Interface edits in a minibinder against an Atopomonas protein

A methionine at the start of a short, leucine-rich helical stretch was the most distinctive residue of the site, lying among side chains from two binder helices. It belonged to the target, a putative polyhydroxyalkanoic acid system protein from Atopomonas. Every structure and every effect on binding described here was computed, and none was measured.

Target sequence: MAIRIERDHALGLDEARNRAEQLAAKLAQKFDVRYRWEGNTLQFKRSGVDGKIDVAEHRIALFMSLGLMLAPLAGTIRGEIEKTLDQWLEE

Starting minibinder, 87 residues: DHHSEEDEELALRYFAEFIVLKQLVFEMVENGEFDNEEDVEEFKEGLEAVIDKLKGHESEEIRNLGDQAEKFLEEFLEMVKKKKEQQ

Folding the sequences together gives this model.
Amino acid sequence: MAIRIERDHALGLDEARNRAEQLAAKLAQKFDVRYRWEGNTLQFKRSGVDGKIDVAEHRIALFMSLGLMLAPLAGTIRGEIEKTLDQWLEE
Amino acid sequence: DHHSEEDEELALRYFAEFIVLKQLVFEMVENGEFDNEEDVEEFKEGLEAVIDKLKGHESEEIRNLGDQAEKFLEEFLEMVKKKKEQQ
């Protein structure tokens, strides 16, 4: 079960990275995992959750894969992420 | 079963995920993340689909996990009801 969310932004790379890290930290805490940067991509992984956030100058993209047993939470998790991103990134 | 080693690994993986699911859901109910009936119904429908998939599996261990998930769905609905009554 996959969550895929993409948004354009005008924050610039540095601020976008800062906000992406705040989101990654929130998700990592919820799933009790750690995250790390690989270039402009935040990655986090544990059994049942596999995610990344790609940060670019004018775009941010989130991908999260949930294991079968966690799939029932996909909609709630997607909604929380979309709300957070829309709050940070004007549509 | 013909693929019992692979099924045993899958059952263990699903069981570990199930433990995480239960922990998250208990916390989410407490934090008000299921106060909205639309969110409750969405989770219920999603878990029912997973239960159906588990109960259709060749592996007895995975089918048994489906039964456990069904019991958890009942517990979830009770938790939501109880939380609502305390408000």
């Amino acid at each position: 079960m996959a969550i895929r969310i993409e948004r354009d932004h005008a924050l610039g790379l540095d601020e976008a990275r800062n906000r992406a890290e705040q989101l990654a930290a929130k998700l990592a805490q919820k799933f009790d995992v750690r995250y790390r940067w690989e270039g402009n991509t935040l990655q986090f992984k544990r059994s049942g959750v596999d995610g990344k956030i790609d940060v670019a100058e004018h775009r941010i993209a989130l991908f999260m894969s949930l294991g079968l047993m966690l799939a029932p939470l996909a909609g709630t998790i997607r909604g929380e992420i979309e709300k957070t991103l829309d709050q940070w990134l004007e549509e | 079963d013909h693929h019992s080693e692979e099924d045993e690994e899958l059952a263990l993986r699903y069981f570990a995920e199930f433990i995480v699911l239960k922990q998250l859901v208990f916390e989410m109910v407490e934090n008000g993340e299921f106060d909205n009936e639309e969110d409750v119904e969405e989770f219920k429908e999603g878990l029912e689909a997973v239960i159906d998939k588990l109960k259709g599996h060749e592996s007895e261990e995975i089918r048994n996990l489906g039964d456990q998930a069904e019991k958890f769905l009942e517990e979830f609905l009770e938790m939501v009801k109880k939380k609502k009554e305390q408000q």

That methionine, M69, formed a nonpolar surface with target L68, L70, P72 and L73. Target R46 and S47 lay toward one end, and K30, F31, T76 and E80 toward the other. All edits were made in the binder, and each variant was built from and compared with the reference, the best design up to that point.

1. Applied to the starting design, Y14F, E33M and L65Q were predicted to be binding-neutral. F14 kept the tyrosine's contacts with target L68 and M69, suggesting that the hydroxyl mattered little. In the binder's loop, M33 lay against target T76 and E80, giving up both a salt bridge to target K30 and a like-charge approach to E80, effects that may have cancelled. Q65 lost a marginal contact with target M69. The edits were not kept.

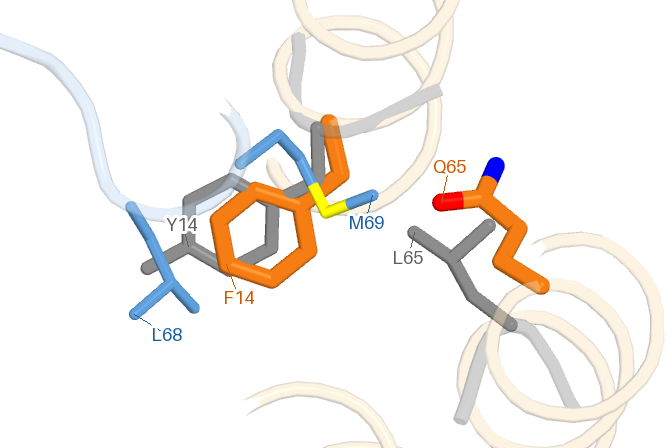
Y14F and L65Q near target L68 and M69, with old side chains in gray, new ones in orange and target residues in blue. The close-ups each come from a single predicted structure, whose polar contacts are dashed; some don't hold up in repeat predictions, and the text doesn't count them.

2. E17M, L21M and L54V likely made a far poorer binder than the reference and were discarded. No reliable complex emerged. In the reference, E17 on helix 1 had hydrogen-bonded to the backbone of target L68 and M69, a role methionine is ill suited to fill. That was a plausible cause, although the replaced leucines had also contributed, L21 against target L70 and L73, and L54 against M69.

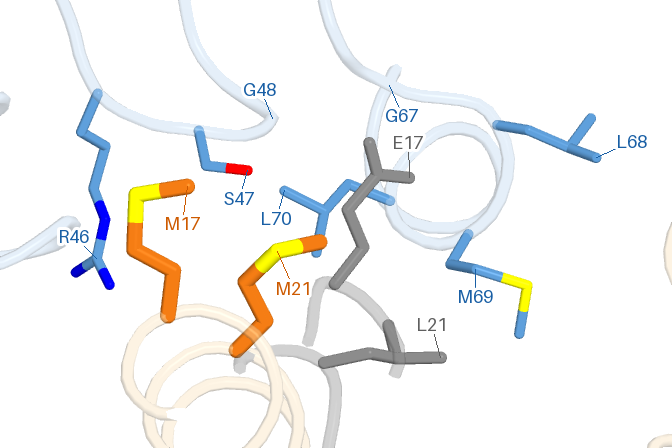
E17M and L21M, overlaid on the earlier design's pose, near target G48, L68, M69 and L70.

3. On this prediction, A16K and M28F would make binding stronger. Near the end of helix 1, F28 retained the methionine's contacts with target L73 and T76 and also reached I77, while K16 only grazed target S47. Binder F34 settled against target L73, and binder E33 lost its salt bridge to K30. The broad aromatic ring probably filled this nonpolar patch better, though neither edit was tested alone. This variant became the reference.

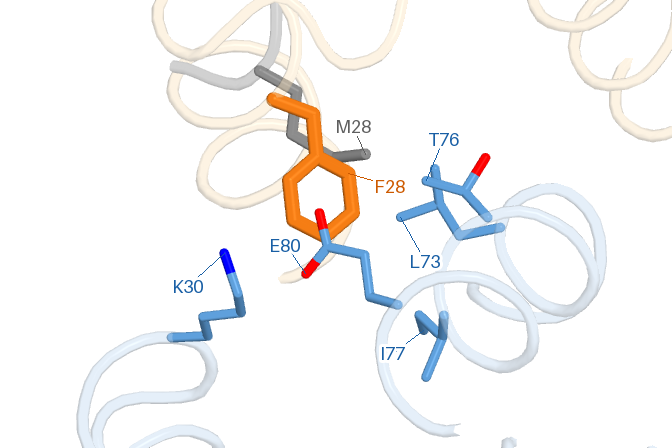
M28F among target L73, T76 and I77.

4. Applied to the new reference, V20P and V25L strongly disfavored binding in the model and were dropped. The valines had rested on target L70 and L73 respectively, and the variant could not be placed with confidence. Proline lacks the amide hydrogen that a helical backbone needs, so distortion of helix 1 was a reasonable inference, with crowding by L25 also possible.

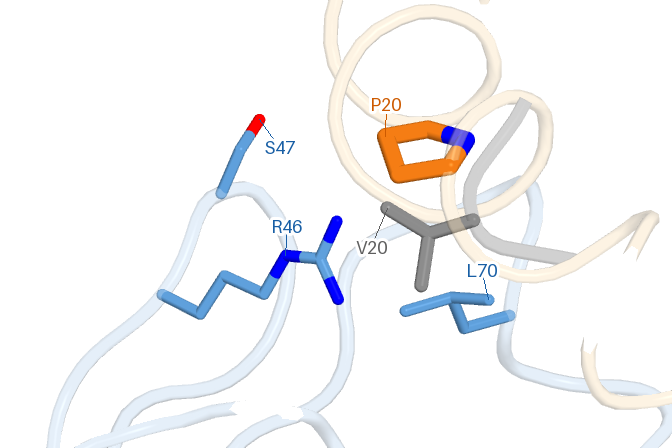
V20P, overlaid on the earlier design's pose, beside target R46, S47 and L70.

5. With Y14F and G46W, the binder was likely far poorer than the reference, which stood. Binder F14 and V50 both lost contact with target M69, while W46 on helix 2 pressed against target P72, which the glycine had scarcely reached. Because Y14F had been tolerated in variant 1, suspicion fell on the tryptophan, whose bulk may have levered the binder away from target M69.

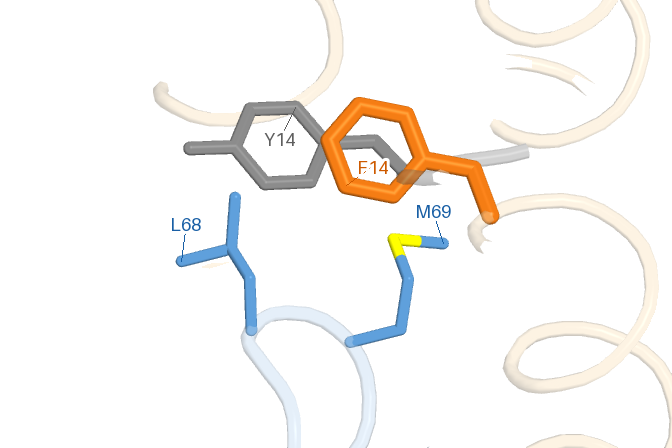
Y14F beside target L68 and M69.

6. By the calculation, E17K and L65Y would make binding much weaker. No dependable binding mode was found. Lysine reversed the charge at position 17 and could not accept hydrogen bonds from the backbone of target L68 and M69. This seemed the likelier explanation, since binder L65 had been peripheral, although tyrosine might have disturbed the packing of helix 3. Neither edit was retained.

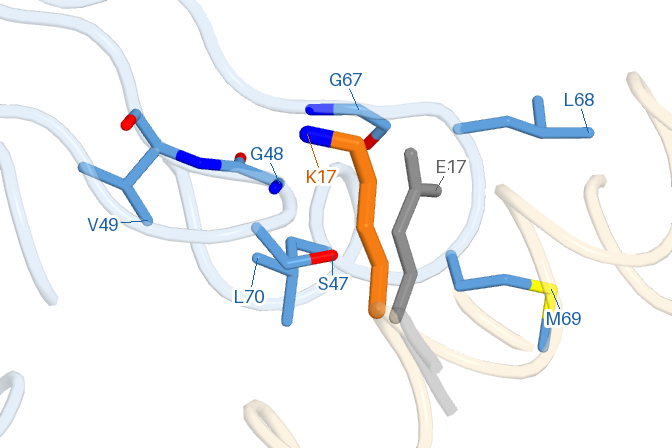
E17K, overlaid on the earlier design's pose, near target G48, G67, L68 and M69.

7. Introduced into the reference, K16L, E17H and E42Y were predicted to disfavor binding heavily and were rejected. The binder's position became uncertain. K16 and E42 had only brushed target S47 and G75 respectively, whereas E17 had fitted against target G48, G67 and M69. Loss of that carboxylate again offered the simplest reading, with histidine apparently unable to reproduce its backbone hydrogen bonds.

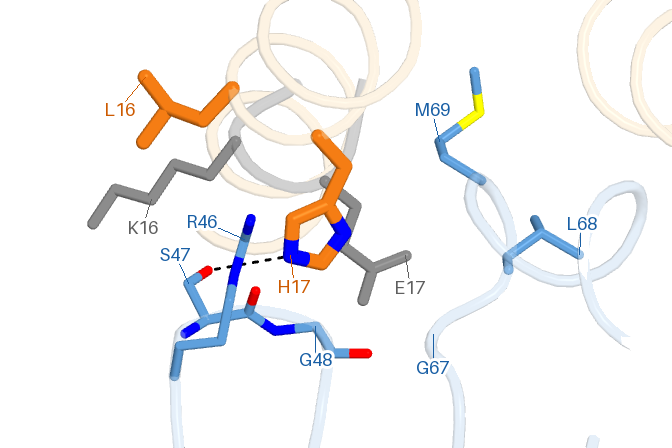
E17H and K16L near target S47, G48, L68 and M69.

8. F18L, F28M and E33A likely gave a poorer binder than the reference and were set aside. L18 still met target M69, but the return to methionine at 28 gave up target I77, and A33 no longer reached target T76. Binder F34 also slipped from target L73. The result mirrored variant 3, supporting the value of a ring at 28 without isolating it.

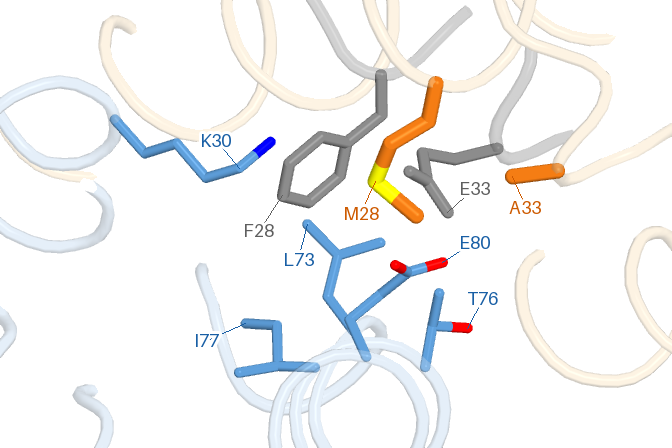
F28M and E33A beside target L73, T76, I77 and E80.

9. On this prediction, L21F and L65Q would leave binding essentially unchanged. In the middle of helix 1, F21 kept target L70 and L73 and added M69 and P72. Binder Q65 met target M69, and binder F28 reached target E80. There was evidently room for a ring at 21, but the contacts did not explain why the extra packing brought no gain. The reference stayed as it was.

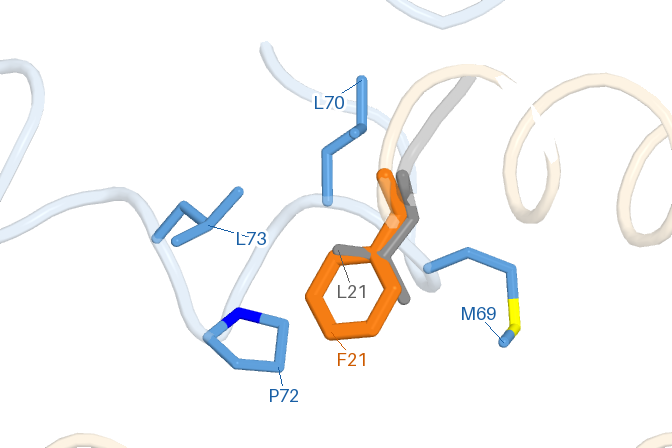
L21F among target M69, L70, P72 and L73.

10. Applied to the reference, F28N, E33D and F43V disfavored modelled binding and were not adopted. The small, polar N28 lost the ring's packing against target L73, T76 and I77, and V43 only skimmed target P72 and L73, which F43 had covered. D33 kept a negative charge near target E80 while losing T76. Binder L21 and F34 also lost contacts, so thinner hydrophobic coverage was the probable cost.

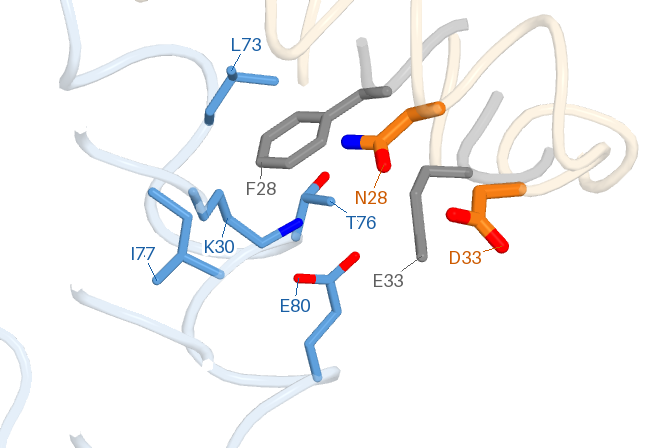
F28N and E33D near target L73, T76, I77 and E80.

11. F34I and L47F left the binder likely on par with the reference. In the loop, I34 made only glancing contact with target L73, where F34 had packed, and on helix 2, F47 took over the leucine's contact with target P72. Both positions appeared to accept another hydrophobic shape, unless opposing effects had cancelled. The edits were not carried forward.

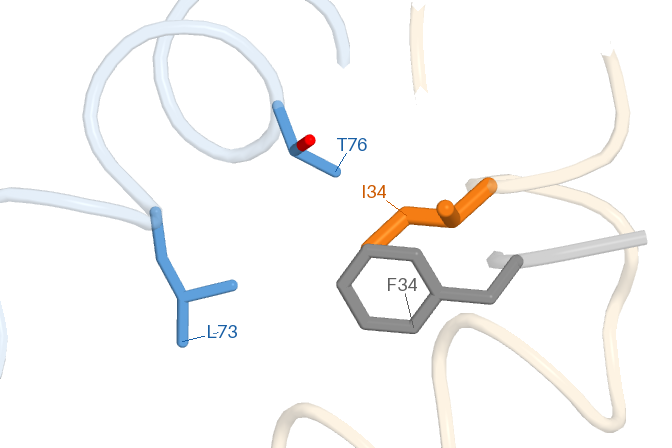
F34I beside target L73 and T76.

12. According to the model, E17D, L24M and N31D would make binding stronger. The shorter D17 exchanged the glutamate's backbone hydrogen bonds for a salt bridge with target R46 and a hydrogen bond to S47, while still touching M69. The flexible M24 kept target F31 and L73 and extended to K30 and I77. D31 made no lasting contact, and binder F34 eased off target L73. Either the new charge pairing or the wider packing could have supplied the gain. All three edits passed into the reference.

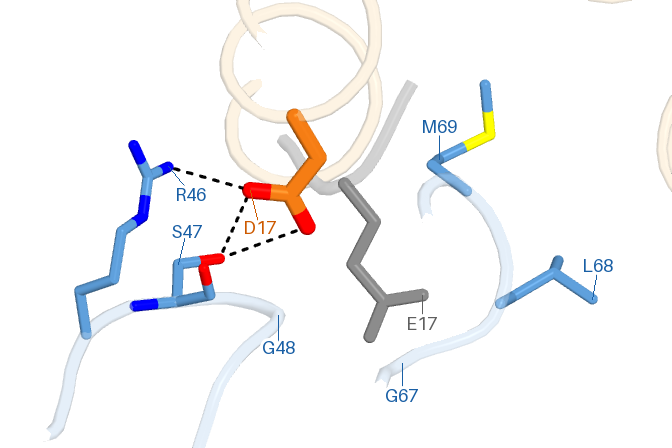
E17D near target R46, S47, L68 and M69.

13. Applied to this reference, F28L and V50L were computed to disfavor binding sharply and were discarded. L28 touched target F31 and L73 but gave up T76 and I77. Binder M24 and E27 both parted from target K30, the latter losing a salt bridge. L50 kept the valine's partners, target L68, M69 and P72, so the missing ring was the more visible explanation, though added bulk at 50 could have shifted the binder.

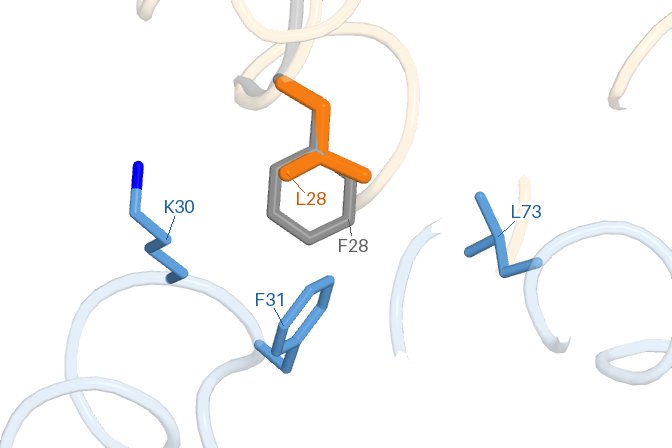
F28L near target K30, F31 and L73, with the old binder overlaid on the new pose.

14. F34R and E42V likely produced a much poorer binder than the reference and were not kept. Both original residues had been at the margin, F34 near target L73 and T76 and E42 near G75, so their own contacts explained little. Farther away, binder V25 and F28 lost target L73, and D17 lost its packing against target S47. F34 may have braced the binder's loop in a way that a charged arginine could not.

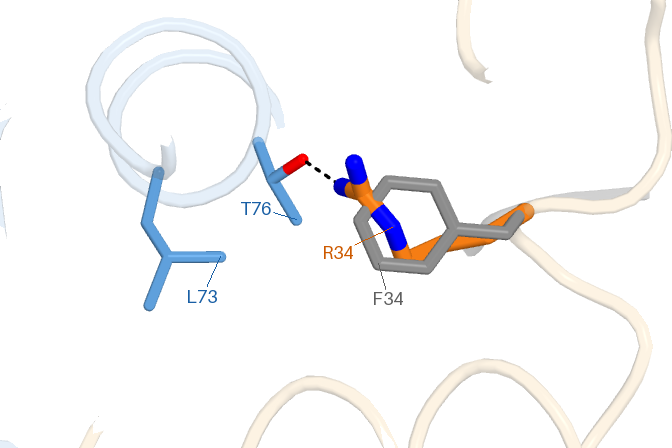
F34R beside target L73 and T76.

15. On this prediction, R13H, F34N and L47Y would make binding far weaker. The complex was too uncertain for new contacts to be read. R13 had only grazed target S47, and L47 had rested on target P72. Since variant 11 had tolerated I34 and F47, added polarity at those positions was a more plausible cause than size alone. The reference was retained.

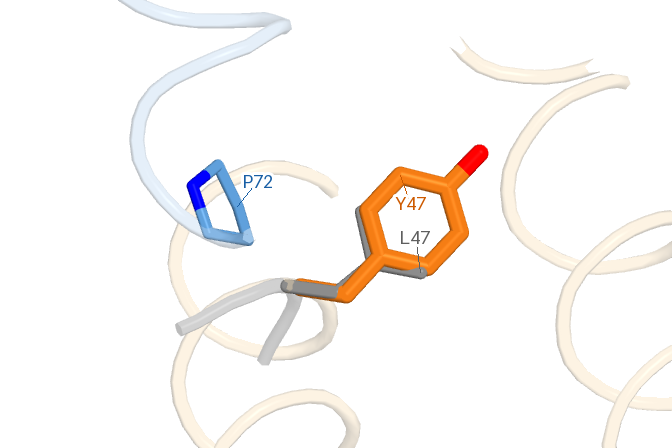
L47Y beside target P72.

16. Made in the reference, F34Y and V50E strongly disfavored predicted binding and were dropped. Y34 gained a hydrogen bond to target T76, but E50 kept only target P72, losing L68 and M69. Binder D17, M24 and V25 also shed contacts. A carboxylate is costly to strip of water against a nonpolar surface, which probably outweighed the new bond, although the tyrosine could not be cleared.

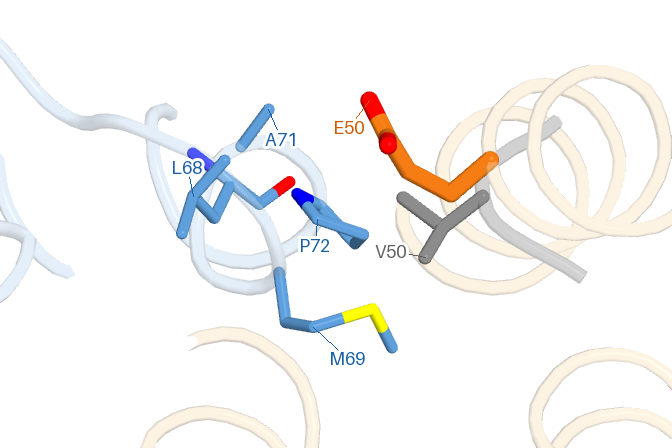
V50E among target L68, M69, A71 and P72.

17. With D17Q, L21W and E42Y, the binder was likely far poorer than the reference, and no trustworthy placement was obtained. Neutral glutamine could not preserve the salt bridge to target R46, and tryptophan may have exceeded the space over target L70 and L73 that had admitted phenylalanine. Any part played by the peripheral Y42 remained unresolved. None of the edits was kept.

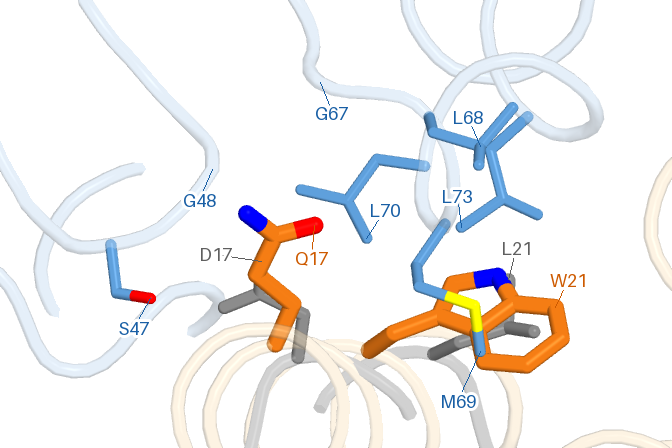
D17Q and L21W near target S47, M69, L70 and L73.

18. By the calculation, F28P and E33W would make binding much weaker. P28 lost the ring's contacts with target L73, T76 and I77 and may have bent the end of helix 1, since binder M24 and V25 also lost packing. W33 spread over target K30, T76 and E80 but forfeited the glutamate's salt bridge to target K83. The reference was unchanged.

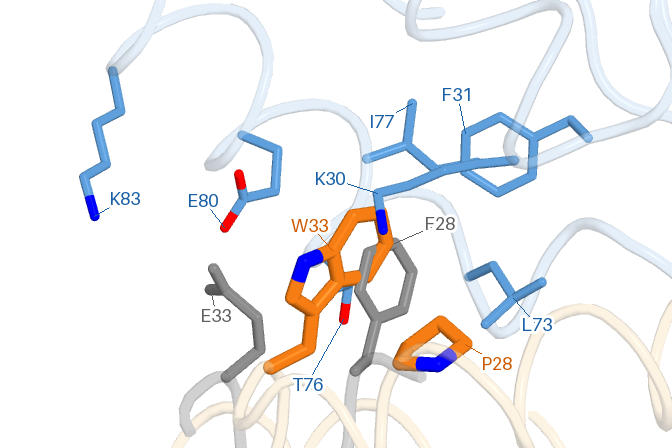
E33W and F28P near target K30, L73, T76, I77, E80 and K83.

19. Applied to the reference, F34H, E42T and L54Y were expected to disfavor binding greatly and were rejected. The model gave no secure arrangement of the two chains. L54 on helix 2 had lain against target M69, where a larger, more polar tyrosine might not fit. Histidine might also have weakened the support proposed for binder F34, so no single edit could be blamed.

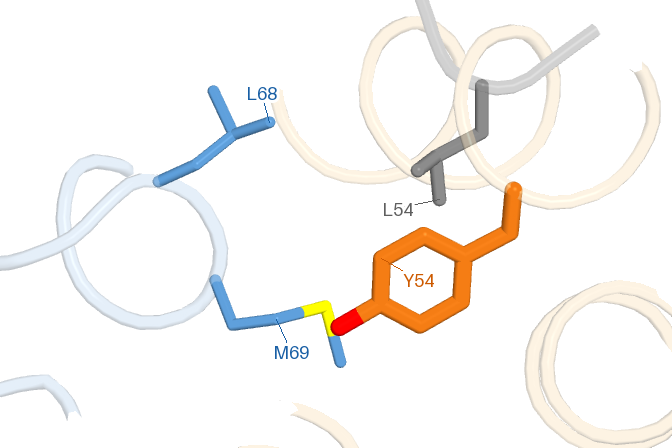
L54Y beside target L68 and M69.

The best design overall was variant 12, which carried A16K, E17D, L24M, M28F and N31D. It was predicted to bind far better than the starting design, and its interface was modelled with confidence.

Final sequence: DHHSEEDEELALRYFKDFIVLKQMVFEFVEDGEFDNEEDVEEFKEGLEAVIDKLKGHESEEIRNLGDQAEKFLEEFLEMVKKKKEQQ

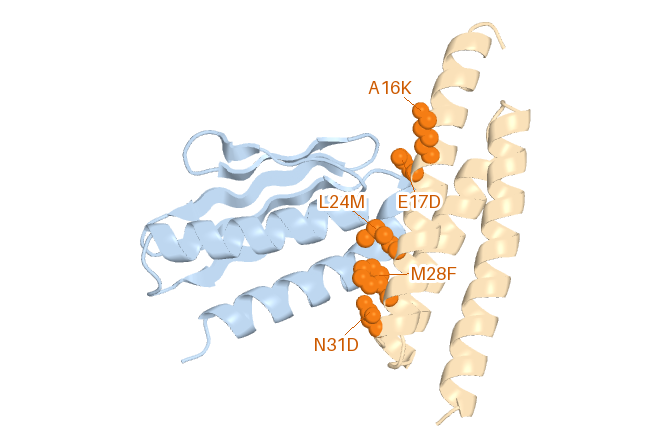
The whole final complex, with the target in pale blue, the binder in pale orange and the side chains that differ from the start as orange spheres.

The predictions favored a continuous hydrophobic face with acidic residues at its edges. Binder Y14, F18, V50 and L54 surrounded target M69, while binder V20, L21, V25, F43 and L47 covered target L70, P72 and L73. Phenylalanine was preferred at 28, where it spanned target L73, T76 and I77, and methionine at 24 extended that packing toward target K30 and F31. Position 17 appeared to need a carboxylate, with aspartate facing target R46 and S47 in the best design, and every variant without an acid there lacked a reliable complex. At the opposite edge, binder E27 and E33 paired with target K30 and K83.

Because edits always came in groups, these preferences remained inferences. Phenylalanine was tolerated at 21 and 47, and isoleucine at 34, but additional contact alone did not ensure a gain. The predictions argued against proline in helix 1, smaller side chains at 28, polar ones at 34, charge at 50, and bulky replacements at 46 or 54, where helix 2 ran close to target P72 and M69.